# Nanobody variants against a Mycoplasmatota tRNA/rRNA methyltransferase

The nanobody covers a mixed surface on this Mycoplasmatota tRNA/rRNA methyltransferase: a tryptophan on a strand, a neighbouring loop bearing leucine and proline, and a rim of helices and loops rich in lysine, asparagine and acidic residues.

Target sequence: MSKYIYGKNSVMDALNNHFPIKKLFIQNNLSFKQKLNFKNISYITLQEMNKLVKGNHQGFIAEIEEYKYFDIGTIIKDKASQVLVLDHIQDPQNFGAILRSANAFNFNYIIPKDRACDVTPTVLKTSSGGFNGLKIIKVSSLLEAINFLKENGFWVYSSALNNNAKKLDDLNNFALPICLIVGNEEKGISSTLLKNSDEVIYIEQFGTVQSLNVSVASAILMHKIKTTINKK

Starting nanobody: QVQLQESGGGLVQPGGSLRLSCAASGFTFSNYAMSWVRQAPGEGREWVSTINWIFDTTYYADSVKGRFTIARDNVKNTLYLLMDSLKSDDTAVYYCARFNIDPSGGRYWGQGTQVTVSS

Backbone model:
């Protein structure tokens, strides 16, 4: 379990993007004169820094606070209209990229499956600051989460290809409040969640590849939904 | 058993107003979010509006925002859609809907009420 971001550029990016930094470690003999806008700084020896991380830290290490997940009731209290559910997304690069896209398209409430992929420093870095303003909600049962959302008026759309799936480009209206489900990198969305979806949608493909990367597919889906919802 | 009955449709001139009603029975109405959905001839279903039950938060399709108002009366177990400034594009059968917890999926739908906007 890594809790550190290290290297001059990575640490400076974490500061500029308001990462949840608990403590900043800077090597005490650096010829670095720049004033840092952060209070909890420890100046430590190279030996002490090498005990914290094995990589090339360049004299800069940031300890990141563990992500504090939100309660699902927050979605209702905040009157959210766009929620993203992640059915067992496991790759931190995909997770971070999806968070970035979710920020860009106002899917500000994210429900990943418990024990699939934690919000780690790698995920935060890959999101390029897009995690700021998102509320990530961890649940033990995605089905229970979907039922809670439906009870509160959410219309559930799942990304999959089956006999009843509709082409994304043919949809000119999306019901609000909306819950979008995207699935595992290899397995897709579980049959239980598909059965509990109001609509199943797919991205039409014209070439010879078997499927799109899930983070790319997620961005296309969220973009279409956002631009359709915002139509005059 | 859940029953939803829409009423209040009819023929109206452009710029006119109508109030649709959806009478609900067979469930605790005050505990459920409700929606209006419409279907024009030869078209797929189009979501119109949603009202949730906790804070009565309302949502509207952009095509009806500012013209339509969704409301509920938990004493009468009735959902309403107040439609103002009606246009020919609003011509459709209007359905109310409630979510279905049953693993068979889907939503409960009413029979629909016809709204025709024509000069």
């Amino acid at each position: 379990m890594s809790k550190y971001i290290y290297g001059k550029n990575s640490v400076m990016d974490a500061l500029n993007n308001h990462f949840p930094i608990k403590k900043l470690f800077i090597q005490n003999n650096l010829s670095f004169k720049q004033k840092l806008n952060f209070k909890n700084i420890s100046y430590i020896t190279l030996q002490e820094m090498n005990k914290l991380v094995k990589g090339n830290h360049q004299g800069f290490i940031a300890e990141i606070e563990e992500y504090k997940y939100f309660d699902i009731g927050t979605i209702i209290k905040d009157k959210a209209s766009q929620v993203l559910v992640l059915d067992h997304i496991q790759d931190p690069q995909n997770f971070g990229a999806i968070l970035r896209s979710a920020n860009a398209f106002n899917f500000n409430y994210i429900i990943p499956k418990d024990r699939a992929c934690d919000v780690t420093p790698t995920v935060l870095k890959t999101s390029s600051g897009g995690f700021n303003g998102l509320k990530i909600i961890k649940v033990s049962s995605l089905l229970e989460a979907i039922n809670f959302l439906k009870e509160n008026g959410f219309w559930v759309y799942s990304s999959a290809l089956n006999n009843n799936a509709k082409k994304l480009d043919d949809l000119n209206n999306f019901a609000l409040p909306i819950c979008l489900i995207v699935g595992n990198e290899e397995k897709g969305i579980s049959s239980t969640l598909l059965k509990n979806s109001d609509e199943v949608i797919y991205i039409e493909q014209f070439g010879t590849v078997q499927s799109l990367n899930v983070s790319v597919a997620s961005a296309i889906l969220m973009h279409k939904i956002k631009t359709t919802i915002n139509k005059k | 058993q859940v029953q939803l009955q829409e009423s209040g449709g009819g023929l109206v001139q452009p710029g006119g107003s109508l109030r649709l009603s959806c009478a609900a029975s067979g469930f605790t109405f005050s505990n459920y979010a409700m929606s209006w959905v419409r279907q024009a001839p030869g078209e797929g279903r189009e979501w119109v509006s949603t009202i949730n039950w906790i804070f009565d938060t309302t949502y509207y399709a952009d095509s009806v925002k500012g013209r339509f108002t969704i409301a509920r009366d938990n004493v009468k177990n009735t959902l309403y859609l107040l439609m103002d400034s009606l246009k020919s594009d609003d011509t459709a059968v209007y359905y109310c809907a409630r979510f279905n917890i049953d693993p068979s999926g889907g939503r409960y739908w009413g029979q629909g009420t016809q709204v025709t906007v024509s000069s």

All structures and binding effects here are computed, not measured. Numbering is sequential along each chain and follows no antibody scheme. Each step mutates the parent sequence, meaning the best nanobody so far, and is compared with it.

1. S35→T in CDR1 and T50→A in CDR2 together give a large predicted loss. In the parent sequence, S35 lies against target W155 and hydrogen-bonds to it, while T50 contacts target G153 and P177 and bonds to the L176 backbone. The variant cannot be placed reliably, so its contacts are unknown, and neither mutation can be singled out. Both are dropped.

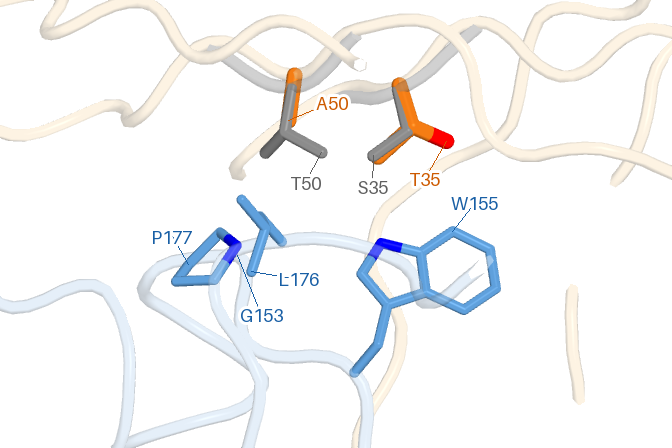
S35→T and T50→A, with the variant overlaid on the earlier pose near target G153, W155, L176 and P177; old side chains are gray, new ones orange and target residues blue. Here and below, any dashes link polar atoms that lie close in one sampled model; only those that persist from model to model count as bonds in the text.

2. With A33→T in CDR1, predicted affinity falls sharply. The alanine rests against target N152, and the threonine variant has no dependable binding orientation. There may be too little room for a branched side chain here, and A33 stays.

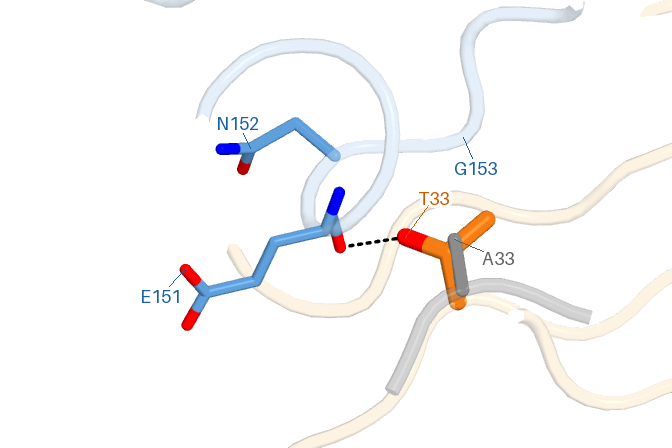
A33→T beside target E151, N152 and G153.

3. W53→K in CDR2 is computed to be favorable. Tryptophan hydrogen-bonds to the backbone of target E151, whereas lysine lies along that glutamate and forms a salt bridge. Binder N52 also gains a hydrogen bond to the target N152 backbone, and binder T50 one to target W155. A flexible, polar side chain probably suits this helix better than a bulky ring. K53 enters the parent sequence.

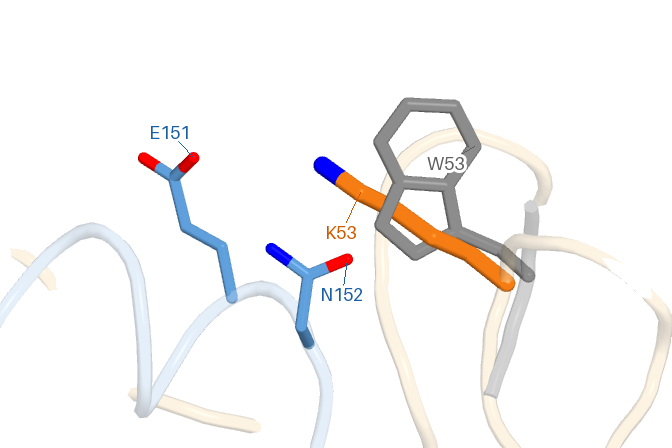
W53→K with target E151 and N152.

4. The CDR3 variant R107→V is expected to be a weaker binder. Arginine reaches across target W155, bonds to the F154 backbone and pairs with the charge of D198. Valine only grazes W155 and D198. Binder F99 shifts from target E151 toward G153, F154 and W155, but this apparently cannot replace the polar interactions. R107 is retained.

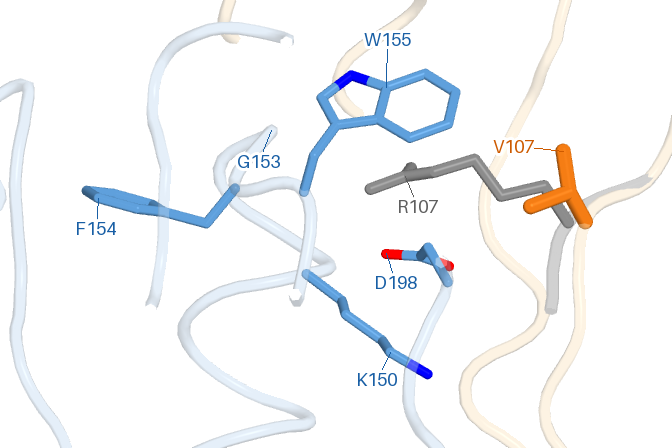
R107→V among target K150, G153, F154, W155 and D198.

5. Combining K53→N with F99→Q in CDR3 leaves predicted affinity about level. Asparagine gives up the salt bridge to target E151. Glutamine keeps the phenylalanine's contact with target K150 but leaves E151, which binder I101 now meets. Either the salt bridge is dispensable or the two mutations offset each other. The parent sequence is unchanged.

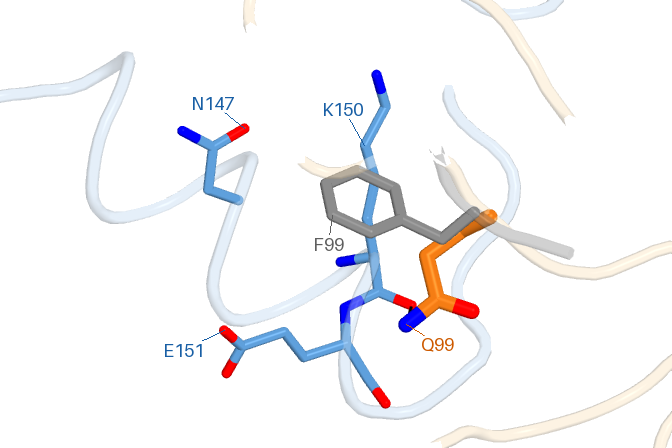
F99→Q near target N147, K150 and E151.

6. Y59→F in CDR2, together with R107→G, is computed to be strongly unfavorable. Phenylalanine covers target S81, L176 and P177 as tyrosine does, but glycine loses the arginine's entire hold on target F154, W155 and D198. Given step 4, position 107 is the likelier cause, although the pair does not isolate it. Neither mutation is kept.

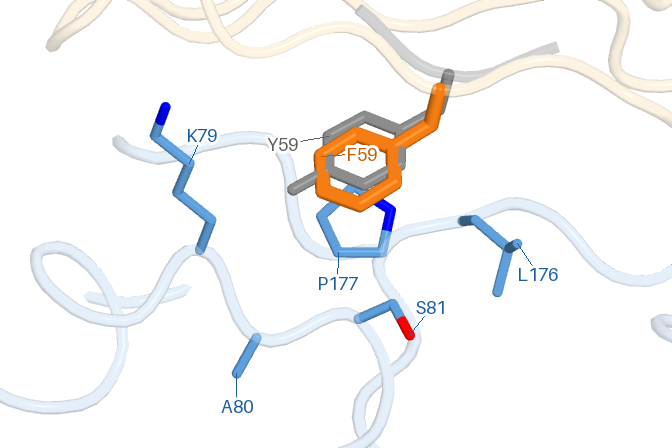
Y59→F against target K79, A80, S81, L176 and P177.

7. S35→R and the CDR3 mutation G105→Y bring a large predicted loss and are discarded. Arginine still contacts target W155 but trades the serine's hydrogen bond for one to the G153 backbone. In the binder framework, V37 and E46 lose target W155 and N173 respectively, which suggests crowding. G105 only skims target K150, K195 and N196, and tyrosine finds no lasting partner.

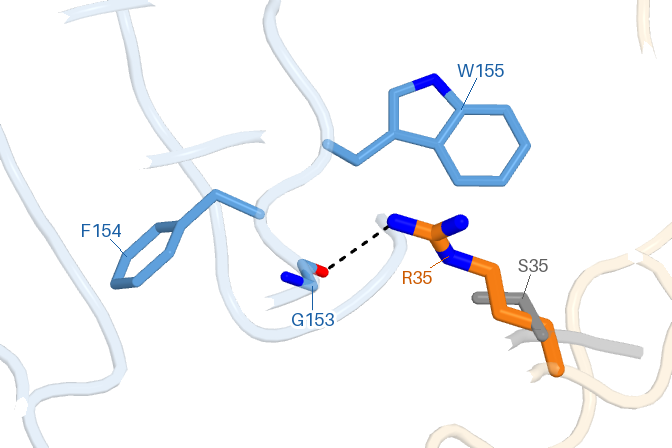
S35→R next to target G153, F154 and W155.

8. S35→M alone makes predicted affinity fall steeply. Methionine touches target W155 without the serine's hydrogen bond. Binder T50 also loses its bond to W155, and binder E46 parts from target N173. The site seems to need a small polar residue, and S35 remains.

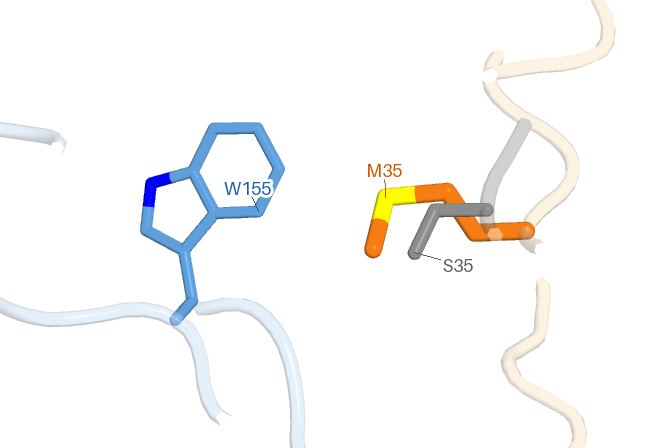
S35→M beside target W155.

9. T50→I is expected to give a much weaker binder, so threonine stays. Its hydrogen bonds to target W155 and the L176 backbone are beyond the reach of a purely hydrocarbon side chain, and no reliable complex emerges for isoleucine. The missing hydroxyl, the added bulk or both could be responsible.

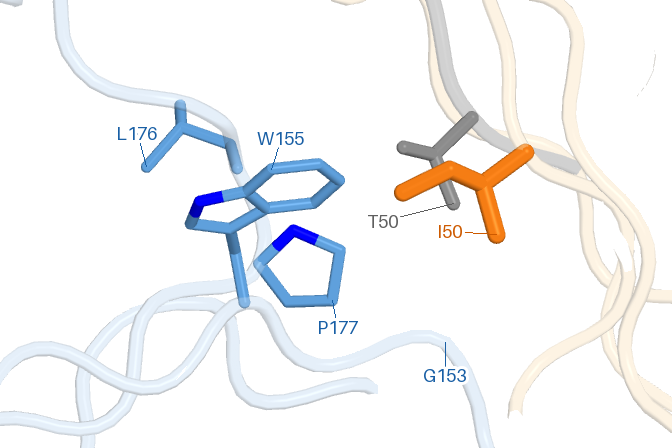
T50→I with target G153, W155, L176 and P177.

10. The CDR2 pair T50→V and N52→L is computed to be highly unfavorable and is set aside. Valine has only a loose association with target G153, L176 and P177. Leucine settles on G153 and P177, abandoning the asparagine's bond to target N152, and binder S35 loses target W155. Since valine is nearly threonine's shape, the hydroxyl may matter, though the second mutation clouds that inference.

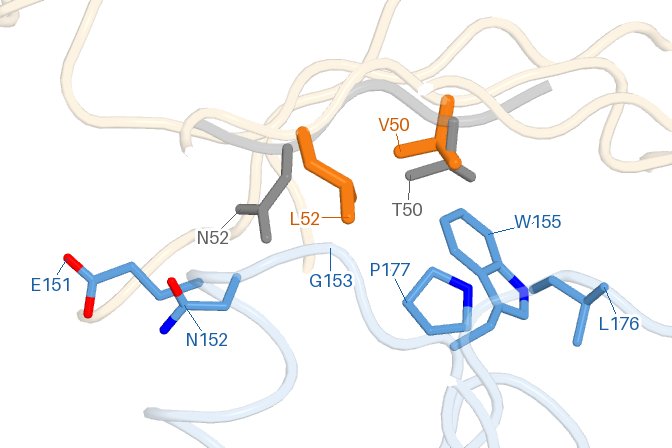
T50→V and N52→L amid target E151, N152, G153, W155, L176 and P177.

11. F55→E in CDR2 is predicted to be roughly neutral. Phenylalanine leans on target I76 and K79, while glutamate makes no persistent contact, even with the lysine. That ring packing appears to contribute little. The parent sequence keeps F55.

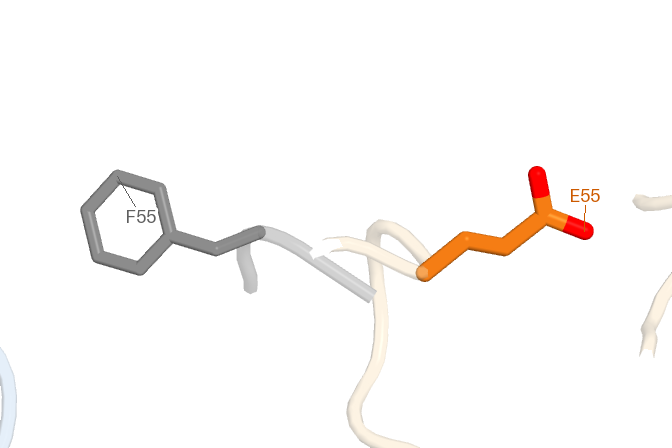
F55→E, with the old binder overlaid on the new pose and no target residue near enough to draw.

12. With N31→D in CDR1, predicted affinity is essentially unchanged. Both side chains merely brush target E151, so the added negative charge is presumably too peripheral to matter. The mutation is not carried forward.

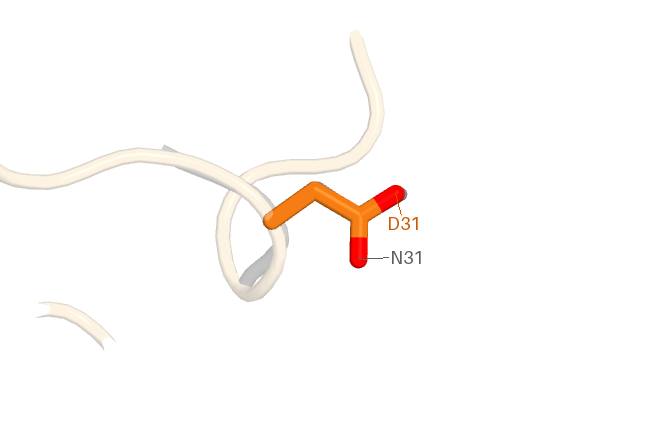
N31→D, with no target residue within drawing range.

13. F99→P yields a predicted gain and joins the parent sequence. Proline preserves the contact with target K150 and gives up E151 to binder I101, while the bond from binder T50 to target W155 disappears. The same handover of E151 occurs in step 5, so contacts alone do not explain the gain. Proline may help by restricting the CDR3 backbone.

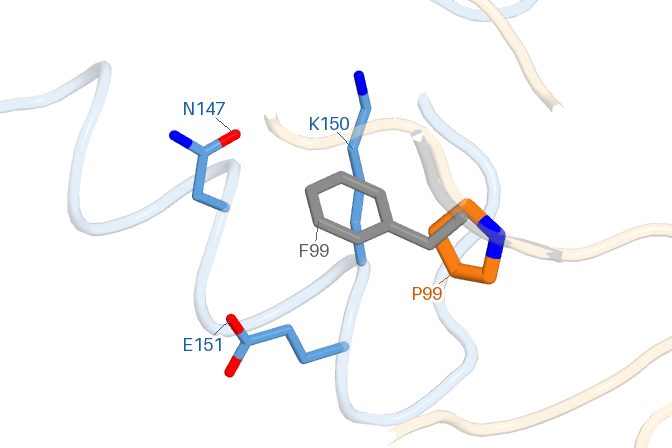
F99→P near target N147, K150 and E151.

14. When Y59→W is paired with P103→Y in CDR3, predicted affinity rises. Tryptophan maintains the packing against target L176 and P177 and hydrogen-bonds to S81. Where proline hardly reaches target K195 and N196, Y103 lies against L143 and N147 and bonds to N196 through its own backbone. Binder T57 also picks up target K79. Either aromatic residue could account for the gain, and both are carried forward.

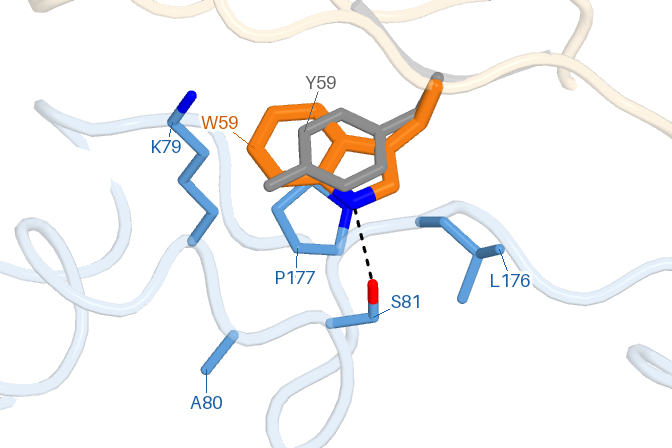
Y59→W against target K79, A80, S81, L176 and P177.

15. G106→S in CDR3 makes no appreciable predicted difference and is not adopted. Glycine has a glancing contact with target K195, and serine has no stable one. Elsewhere, hydrogen bonds appear to target N152 and K150 and vanish at K231 and N196, perhaps an even exchange.

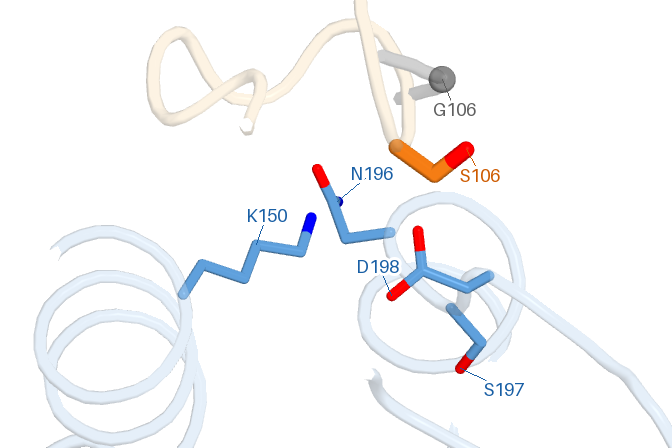
G106→S with target K150, N196, S197 and D198.

16. P99→Y with R107→V produces a predicted loss, and the parent sequence stands. Tyrosine contacts target K150 just as proline does. Valine again forfeits the bonds to target F154 and D198, and binder W109 comes away from target W155. This agrees with step 4, leaving the tyrosine's own effect unresolved.

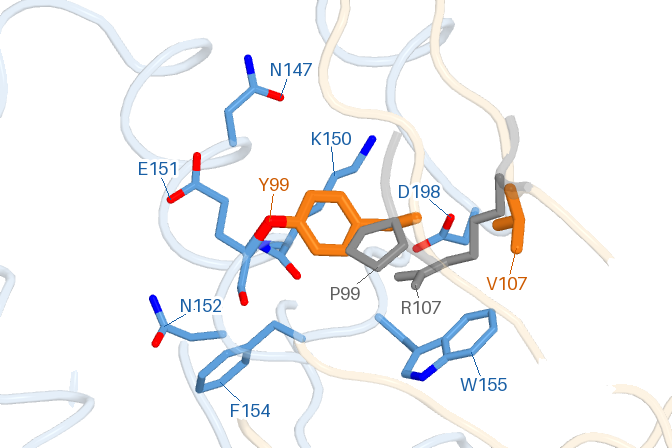
P99→Y and R107→V among target K150, E151, F154, W155 and D198.

The best design carries W53→K, Y59→W, F99→P and P103→Y, and is expected to be a much stronger binder than the start, with a confidently modelled interface.

Final nanobody: QVQLQESGGGLVQPGGSLRLSCAASGFTFSNYAMSWVRQAPGEGREWVSTINKIFDTTWYADSVKGRFTIARDNVKNTLYLLMDSLKSDDTAVYYCARPNIDYSGGRYWGQGTQVTVSS

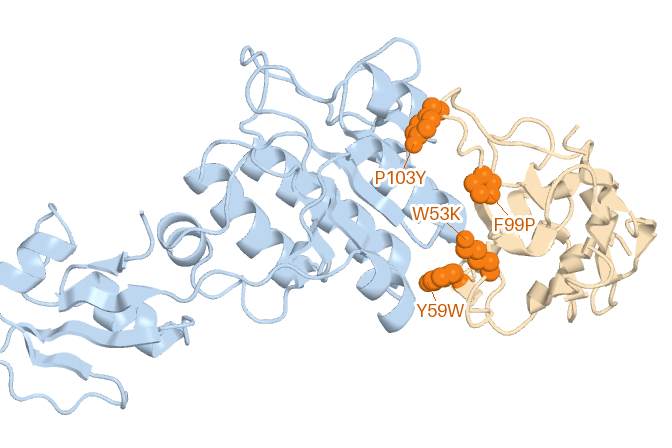
The final complex, with the target pale blue, the binder pale orange and side chains that differ from the start as orange spheres.

The predictions favor a binder that surrounds target W155, using S35, V37, W47, A97, R107 and W109. In and around this core they favor small side chains: alanine at binder position 33 and the hydroxyl-bearing S35 and T50. Position 107 does best with a long, positive arginine that reaches target F154 and D198. Farther out, the preferred combination is lysine at 53 facing target E151, proline at 99 beside target K150, and W59 and Y103, tested only together, on the target's L176–P177 loop and L143–N147 helix. Binder positions 31 and 55 appear tolerant of acidic residues. The changes to avoid, by these predictions, are adding bulk at 33, 35 or 50, removing the hydroxyls at 35 or 50, and shortening R107.